Mutations in a minibinder designed against a Bacteroidota polyketide cyclase

The target was a polyketide cyclase from Bacteroidota, or possibly one domain of it.

Target sequence: MAFQISTSILINAPREKVWAIFSDFKAYPNWNPFIRSITGDLAVNKKFKAEIGTMKFSPTLKVFETNSELTWQGRLLFPGIFDGKHTFLLLENELGGTTFIQKEEFRGMLVPFLKKKLRTEIVAGFEDMNKKMKELVEQSEGK

Starting binder sequence: MKLTKKEKRRRKKLRKIYTPLALRELAQLFKEAEKNPDMSEDEIAERIENILVKYGEILYDLD

Co-folded model of the target and the binder:
């Protein structure tokens, strides 16, 4: 059974500037309140290491389209137990700004038991990150 | 960092040990929940999360 969460935020900067801060994964421990670290080989179809909230896991990168999309597939234990596909999208808006979107699709036998926690904890985490992304990107223009 | 062939084999063996242990803890939790109708949905979710955090960290260190 699939369960989806989606958030978005408007950032008053072009996609290239948003992407530059978003893809600087080495800086995440300094500012990102939700994704504490991303390390390892960020190549499509390769595993990397991520620390998100209280969880540590090794997702596989699925899409890496500069200025546009990053998607990974995470699996805990083995496929079908608790799987998550996380998508970041950067969409250009009419005034040259960016709609920054985070989506997660949860699948697996544990999802029905975790839905309530996922909806509250994960949405809050996405929104915290979205807000901080906006602050960092927009503040960098004043320098 | 590039892993040696010996270390890759060791990690693969450990993943084969820990994955079934995690599944066993989950199965035991669901057996306990079946026998105890007073166990709330919130408690079951918390116990599942604790198992996932524990074994997620172990398996993360092996990847």
């Amino acid at each position: 059974m699939a369960f989806q969460i989606s958030t978005s935020i408007l950032i008053n900067a072009p996609r290239e500037k948003v992407w530059a801060i978003f893809s600087d994964f080495k800086a995440y421990p300094n500012w990102n309140p939700f994704i504490r670290s991303i390390t390892g080989d960020l190549a499509v179809n390769k595993k990397f290491k991520a620390e998100i909230g209280t969880m540590k896991f090794s997702p596989t990168l699925k899409v890496f389209e500069t200025n546009s999309e990053l998607t990974w597939q995470g699996r805990l234990l083995f496929p079908g137990i608790f799987d998550g596909k996380h998508t970041f999208l950067l969409l250009e808006n009419e005034l040259g700004g960016t709609t920054f979107i985070q989506k997660e699709e949860f699948r697996g036998m544990l999802v029905p038991f975790l839905k309530k926690k996922l909806r509250t904890e994960i949405v809050a985490g996405f929104e915290d990150m979205n807000k901080k992304m906006k602050e960092l990107v927009e503040q960098s223009e004043g320098k | 960092m590039k892993l040696t062939k010996k270390e890759k084999r060791r990690r693969k063996k450990l993943r084969k040990i820990y994955t079934p242990l995690a599944l066993r803890e989950l199965a035991q939790l669901f057996k306990e929940a079946e026998k105890n109708p007073d166990m709330s949905e919130d408690e079951i979710a918390e116990r599942i999360e604790n198992i996932l955090v524990k074994y997620g960290e172990i398996l993360y260190d092996l990847d």

All structures and changes in binding reported here were predicted, not measured.

1. The predicted consequence of A22G with V53T was stronger binding. In the binder's first helix, glycine only grazed target L77, where alanine had packed. In its second, threonine kept valine's contact with target M55 but not with T54. Binder L52 lost M55, while binder Y55 gained L77, perhaps using room freed by glycine. Both mutations were kept, and this mutant became the incumbent, the design to beat.

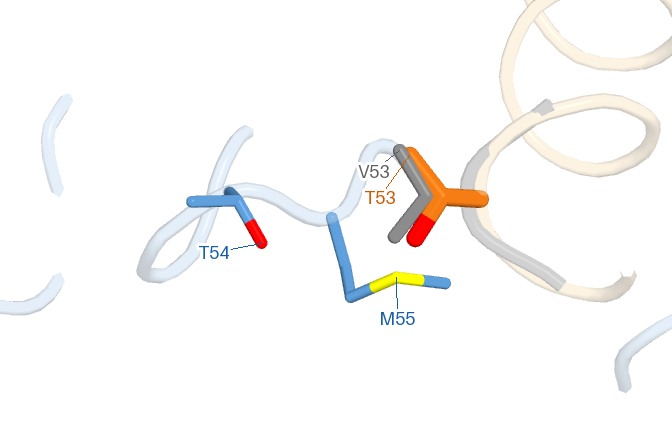
V53T beside target T54 and M55, with the old side chain in gray, the new one in orange and target residues in blue. In every panel, a dashed line is a polar contact in that particular model; a bond that most other predictions lack is treated as absent in the text.

2. For L26Y, E49L and Y60W together, the takeaway was that predicted binding deteriorated sharply. Binder L26 had rested on target L77 and L110, binder E49 had formed a salt bridge with target K117, and binder Y60 had lain against the target's strand residues K49, E51, K56 and F57. The mutant could not be placed reliably, so crowding by the larger rings remained conjecture.

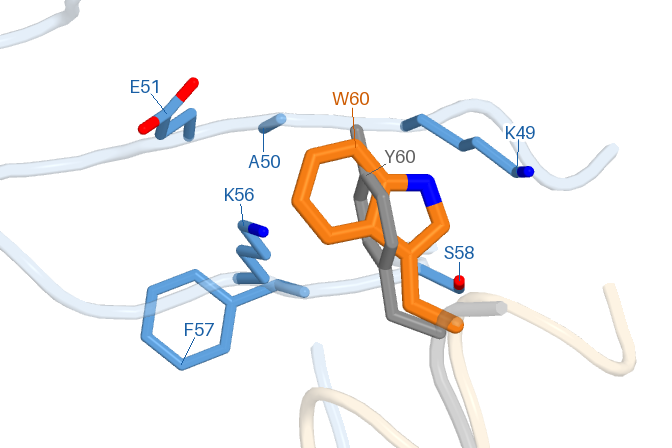
Y60W with target K49, A50, E51, K56, F57 and S58.

3. Introducing L52F and G56A into the second helix greatly lowered predicted binding. Phenylalanine kept leucine's hydrophobic partners, target L76, L77, F82 and L110, and also reached I81 and L114, while alanine only brushed the target. However, binder T19 lost target F78 and binder I48 lost target L110. The added bulk may have disturbed the fit of the surrounding helices.

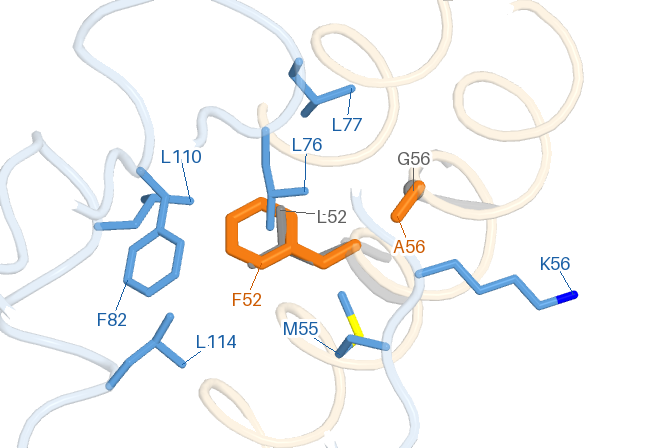
L52F and G56A with target M55, K56, L76, L77, F82, L110 and L114.

4. Under G22A, T53V and Y60H, predicted affinity fell steeply. The first two mutations restored the starting residues: binder A22 again met target L77, and binder Y55 lost it. Histidine retained the backbone hydrogen bond with target K49 and lay against K49, K56 and F57, but gave up tyrosine's packing and hydrogen bond with E51. That loss plausibly compounded the cost of the reversions.

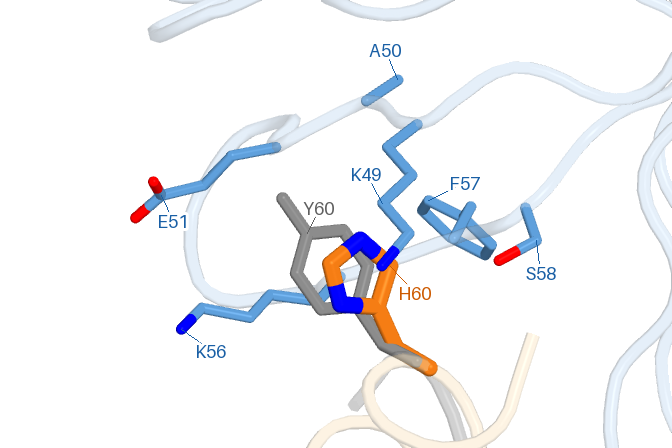
Y60H with target K49, A50, E51, K56, F57 and S58.

5. The predicted effect of L26V and D42P on binding, judged against the incumbent, was a reduction. The shorter valine in the first helix reached target L110 but no longer L77. Proline removed the salt bridge from binder D42 to target K116 and may have strained the second helix, where binder A45 also lost target K117. Either mutation could have been responsible.

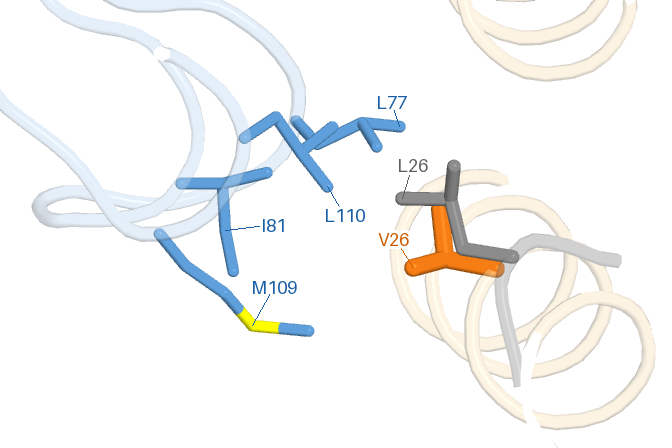
L26V with target L77, I81, M109 and L110.

6. For the G22Y and E46Q mutant, predicted binding strength shrank drastically. Binder G22 had lain at the edge of target L77, and binder E46 had only skimmed target K117. No dependable binding arrangement emerged. Tyrosine may have been too large for the space beside L77, although glutamine also removed a negative charge near the lysine.

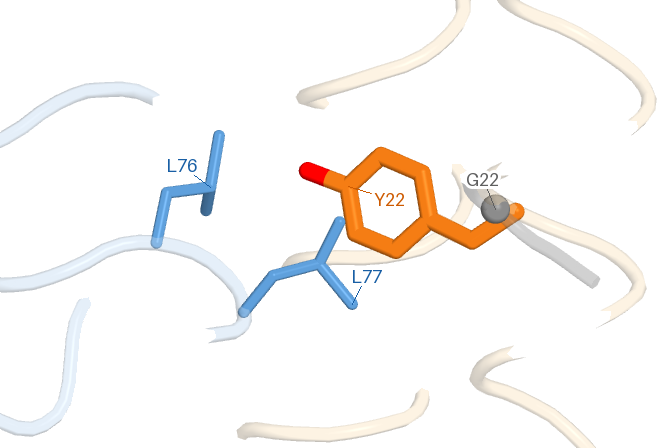
G22Y with target L76 and L77.

7. The predicted consequence of L26E with Y60I was much weaker binding, and the mutant's position on the target was uncertain. Glutamate put a charge where binder L26 had met the target's hydrophobic L77 and L110. Isoleucine lacked both the flat ring and the hydroxyl that binder Y60 had offered the target's strands. Both were plausible liabilities.

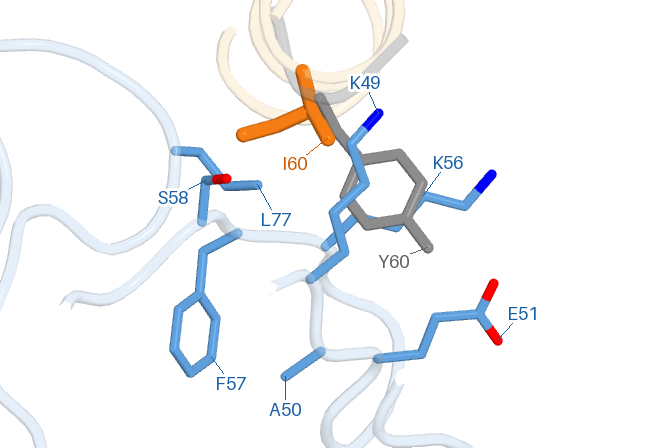
Y60I with target K49, A50, E51, K56, F57, S58 and L77.

8. With L23E and E57L, modelled binding deteriorated severely. Binder L23, in the first helix, had covered the target's loop residues L77 and I81, a nonpolar surface poorly suited to glutamate. Leucine at binder position 57 could not reproduce the salt bridge to target K56. With no trustworthy model of the complex, the two effects could not be separated.

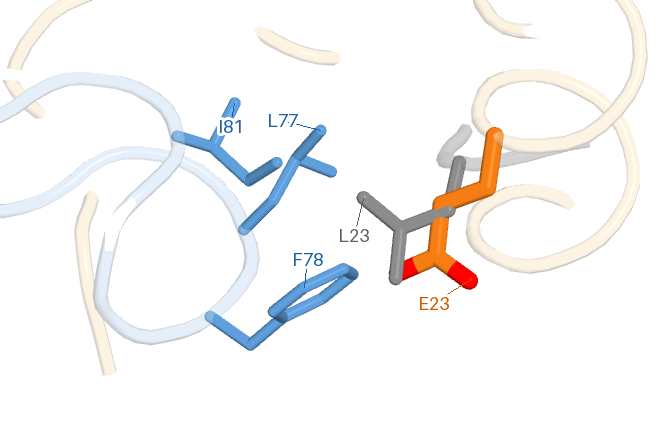
L23E with target L77, F78 and I81.

9. Introducing T19Y, E49R and L52I lowered predicted binding substantially and left the binder without a well-defined placement. Tyrosine enlarged the binder residue that had touched target F78. Arginine put a positive charge beside target K117, though also near the acidic E121. Isoleucine, which branches closer to the backbone than leucine, may have fitted poorly among target L76, L77, F82 and L110.

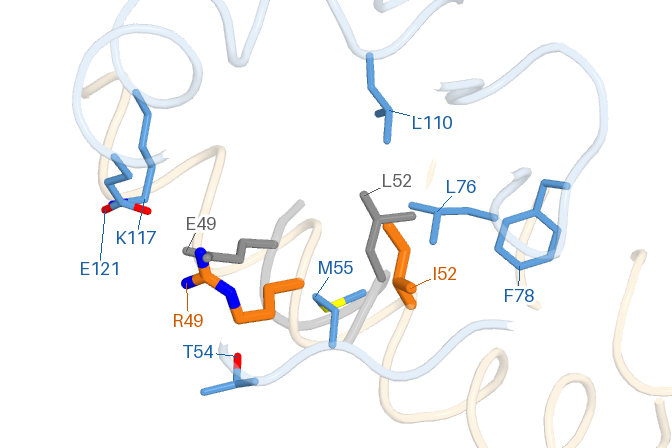
L52I and E49R with target T54, M55, L76, F78, L110, K117 and E121.

10. Under F30P, Y55F and Y60F, predicted affinity went down sharply. Proline abolished binder F30's packing against the target's helical L110 and F113, and probably disturbed the first helix. Binder F55 still met target L77. Binder F60 kept its contacts with target K49, K56 and F57 but, lacking a hydroxyl, lost E51, as histidine had. The proline prevented any separate estimate of that hydroxyl's worth.

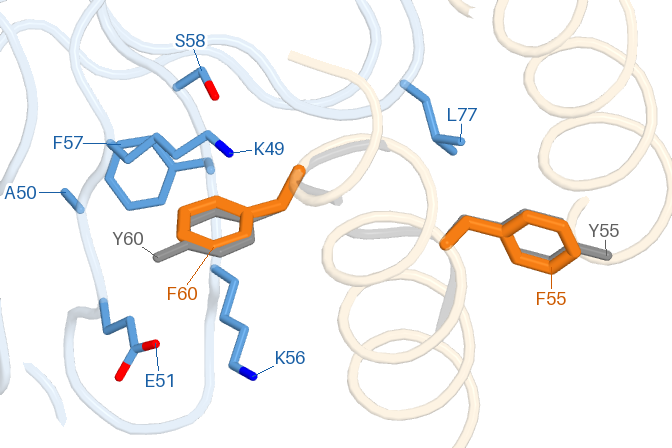
Y60F and Y55F with target K49, A50, E51, K56, F57, S58 and L77.

11. The predicted effect of E46W, L59W and D63Y, relative to the incumbent, was a large reduction in binding. Bulky rings replaced binder E46 near target K117, binder L59 against target L77, and the binder's terminal D63. That aspartate had formed a salt bridge with target K47 and hydrogen bonds with K49 and S58. Crowding and the lost charges were possible causes, but the mutant's placement was too uncertain to tell.

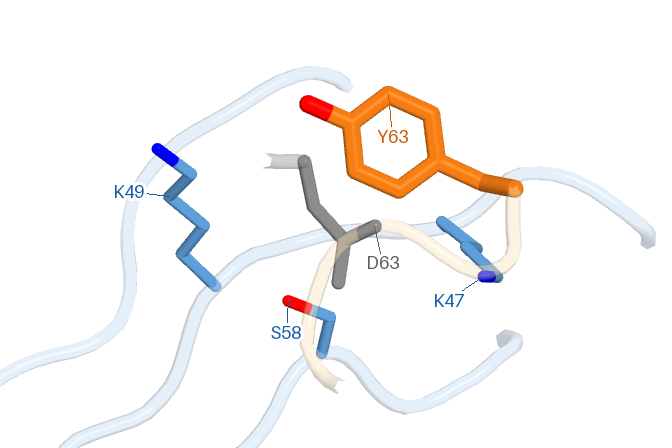
D63Y, laid onto the earlier design's pose, with target K47, K49 and S58.

12. For the L26M and L59Q mutant, the computed strength of binding shrank considerably. Methionine retained target L110 but lost L77. Glutamine also left L77, instead hydrogen bonding to the backbone of target R75. Binder A45 lost target K117, and binder D63 lost its backbone hydrogen bond with target K49. The new polar contact apparently did not compensate for withdrawing hydrophobic cover from L77 on both helices.

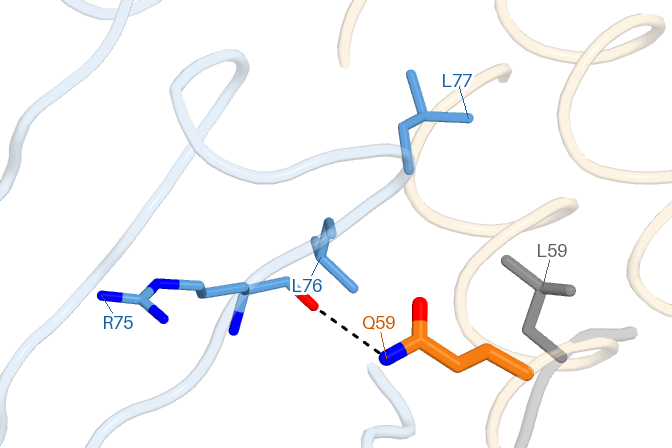
L59Q with target R75, L76 and L77.

13. The predicted consequence of I44L with E57Y was greatly weakened binding. Both lay in the second helix, where binder I44 had only grazed target F113 and binder E57 had paired with target K56. Tyrosine replaced that charge with a large ring, but no reliable complex was obtained to show whether this or the leucine was at fault.

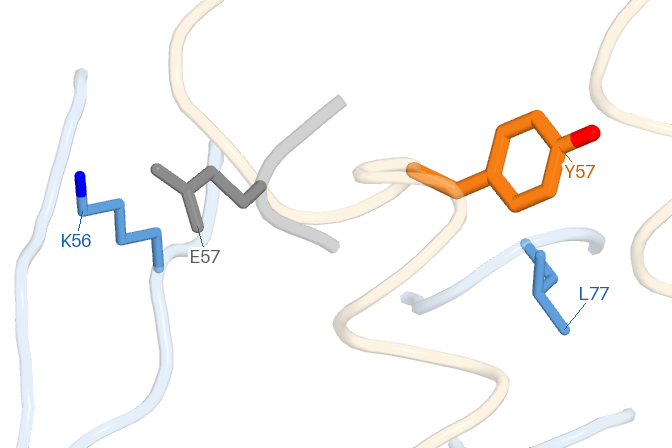
E57Y, laid onto the earlier design's pose, with target K56 and L77.

14. With E49K and L52I, predicted binding deteriorated markedly, and the binder found no convincing position. Lysine, like arginine before it, turned the attraction to target K117 into a possible repulsion, while isoleucine reshaped the binder's contact with the hydrophobic patch around target L76 and F82. Because L52I accompanied both basic substitutions, charge and shape could not be distinguished as causes.

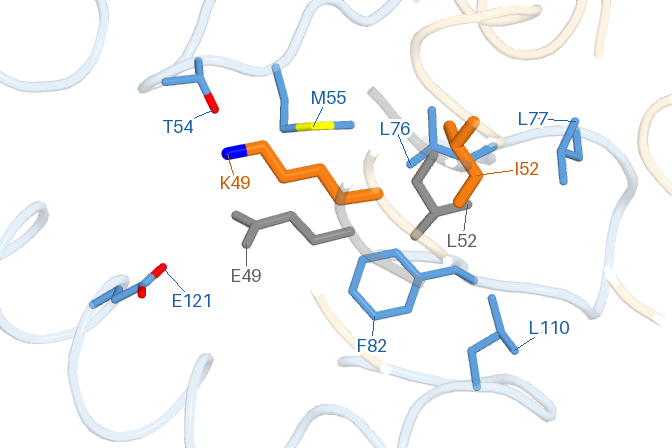
L52I and E49K, laid onto the earlier design's pose, with target T54, M55, L76, L77, F82, L110 and E121.

15. Introducing E46D and E57A raised predicted binding. The shorter aspartate formed a salt bridge with target K117, which glutamate had hardly reached. Alanine gave up the salt bridge to target K56 and only brushed that residue. That bridge was therefore dispensable here, suggesting that the earlier leucine and tyrosine mutants had suffered from bulk or from their accompanying mutations. Both changes passed into the new incumbent.

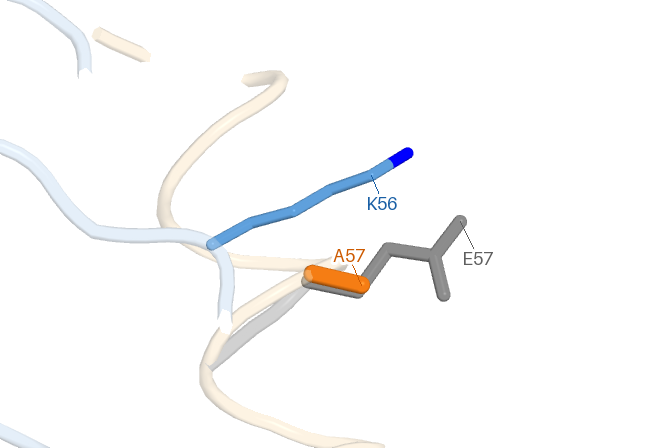
E57A with target K56.

16. Under R15Y, I44V and I48M, predicted affinity dropped steeply. Tyrosine removed a positive charge from the first helix near target K47, and valine lost a marginal contact with target F113. Methionine met the same target residues as binder I48, namely L110, F113 and L114, while binder D63 lost its backbone hydrogen bond with target K49. These modest changes did not explain so large a decline.

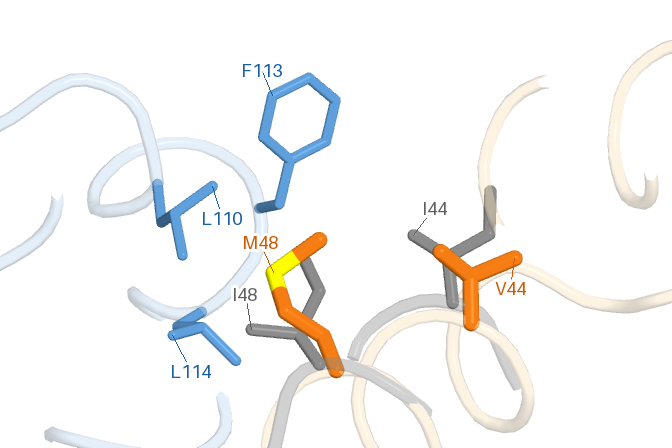
I48M and I44V with target L110, F113 and L114.

17. The predicted effect of D42Y, I48L and L59M on binding was a large reduction from the incumbent. Tyrosine forfeited the salt bridge to target K116, methionine left target L77 and only skimmed S58, and binder Y60 lost its hydrogen bond to target E51. Leucine at position 48 preserved contact with target L110, F113 and L114, so the visible losses lay elsewhere.

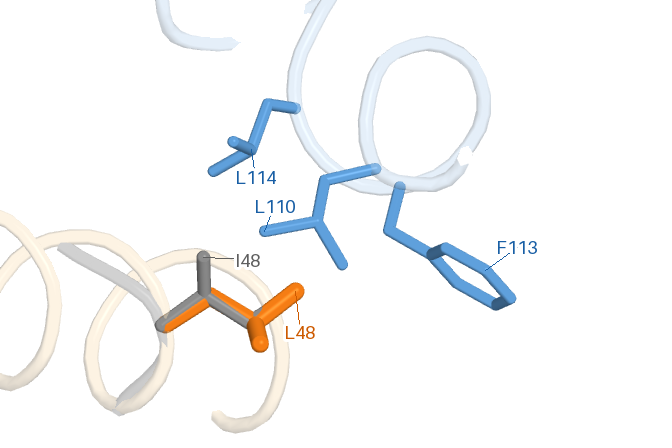
I48L with target L110, F113 and L114.

18. For the P20L, E34K and E49V mutant, predicted binding strength grew. Valine still lay against target K117, giving up the salt bridge but removing a negative charge near target E121. Binder D46, absent when position 49 was previously mutated, could still pair with K117. Binder positions 20 and 34 made no lasting target contact before or after, although replacing proline may have steadied the first helix. All three mutations were kept, with none individually credited.

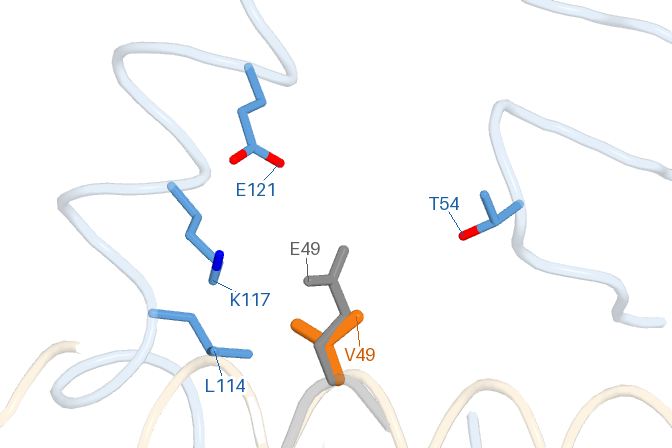
E49V with target T54, L114, K117 and E121.

The best design overall was mutant 18, carrying P20L, A22G, E34K, E46D, E49V, V53T and E57A. It was predicted to bind far better than the starting design, and its interface was modelled with confidence.

Final binder sequence: MKLTKKEKRRRKKLRKIYTLLGLRELAQLFKEAKKNPDMSEDEIADRIVNILTKYGAILYDLD

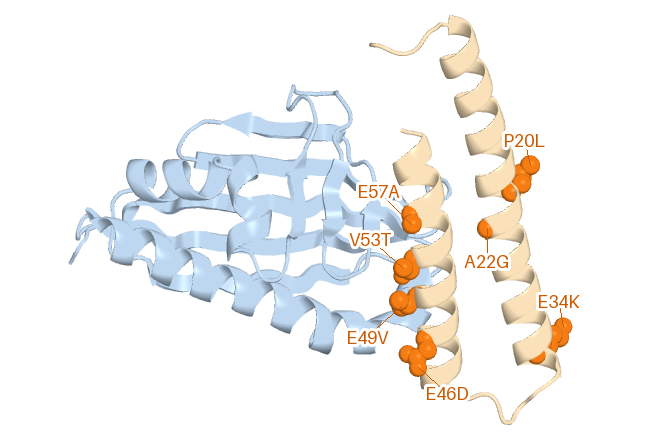
The whole final complex, with the target in pale blue, the binder in pale orange and side chains that differ from the start as orange spheres.

The predictions favored a binder that covered the target's hydrophobic surface closely, although mutations always came in groups and individual preferences remained inferences. On the first helix, binder T19 met target F78, L23 met I81, L26 met L110, and F30 met L110 and F113. On the second, binder I48 lay against target L110, F113 and L114, and binder L52 against M55, L76, L77 and L110. Binder Y55 and L59 covered target L77. Leucine was favored at 23, 26, 52 and 59, phenylalanine at 30 and isoleucine at 48, and no mutant with even a conservative replacement there was predicted to improve.

Around that core, the predictions favored aspartates at binder positions 42 and 46 to pair with target K116 and K117, tyrosine at 60 to lie across the strands and hydrogen bond to target E51, and aspartate at 63 beside target S58. Small residues suited the margins: glycine at 22, valine at 49, threonine at 53 and alanine at 57. The changes to avoid, on this computed evidence, were charged or polar groups on the hydrophobic face, larger rings at the interface, prolines in place of helical contact residues and, less certainly, a positive charge beside target K117.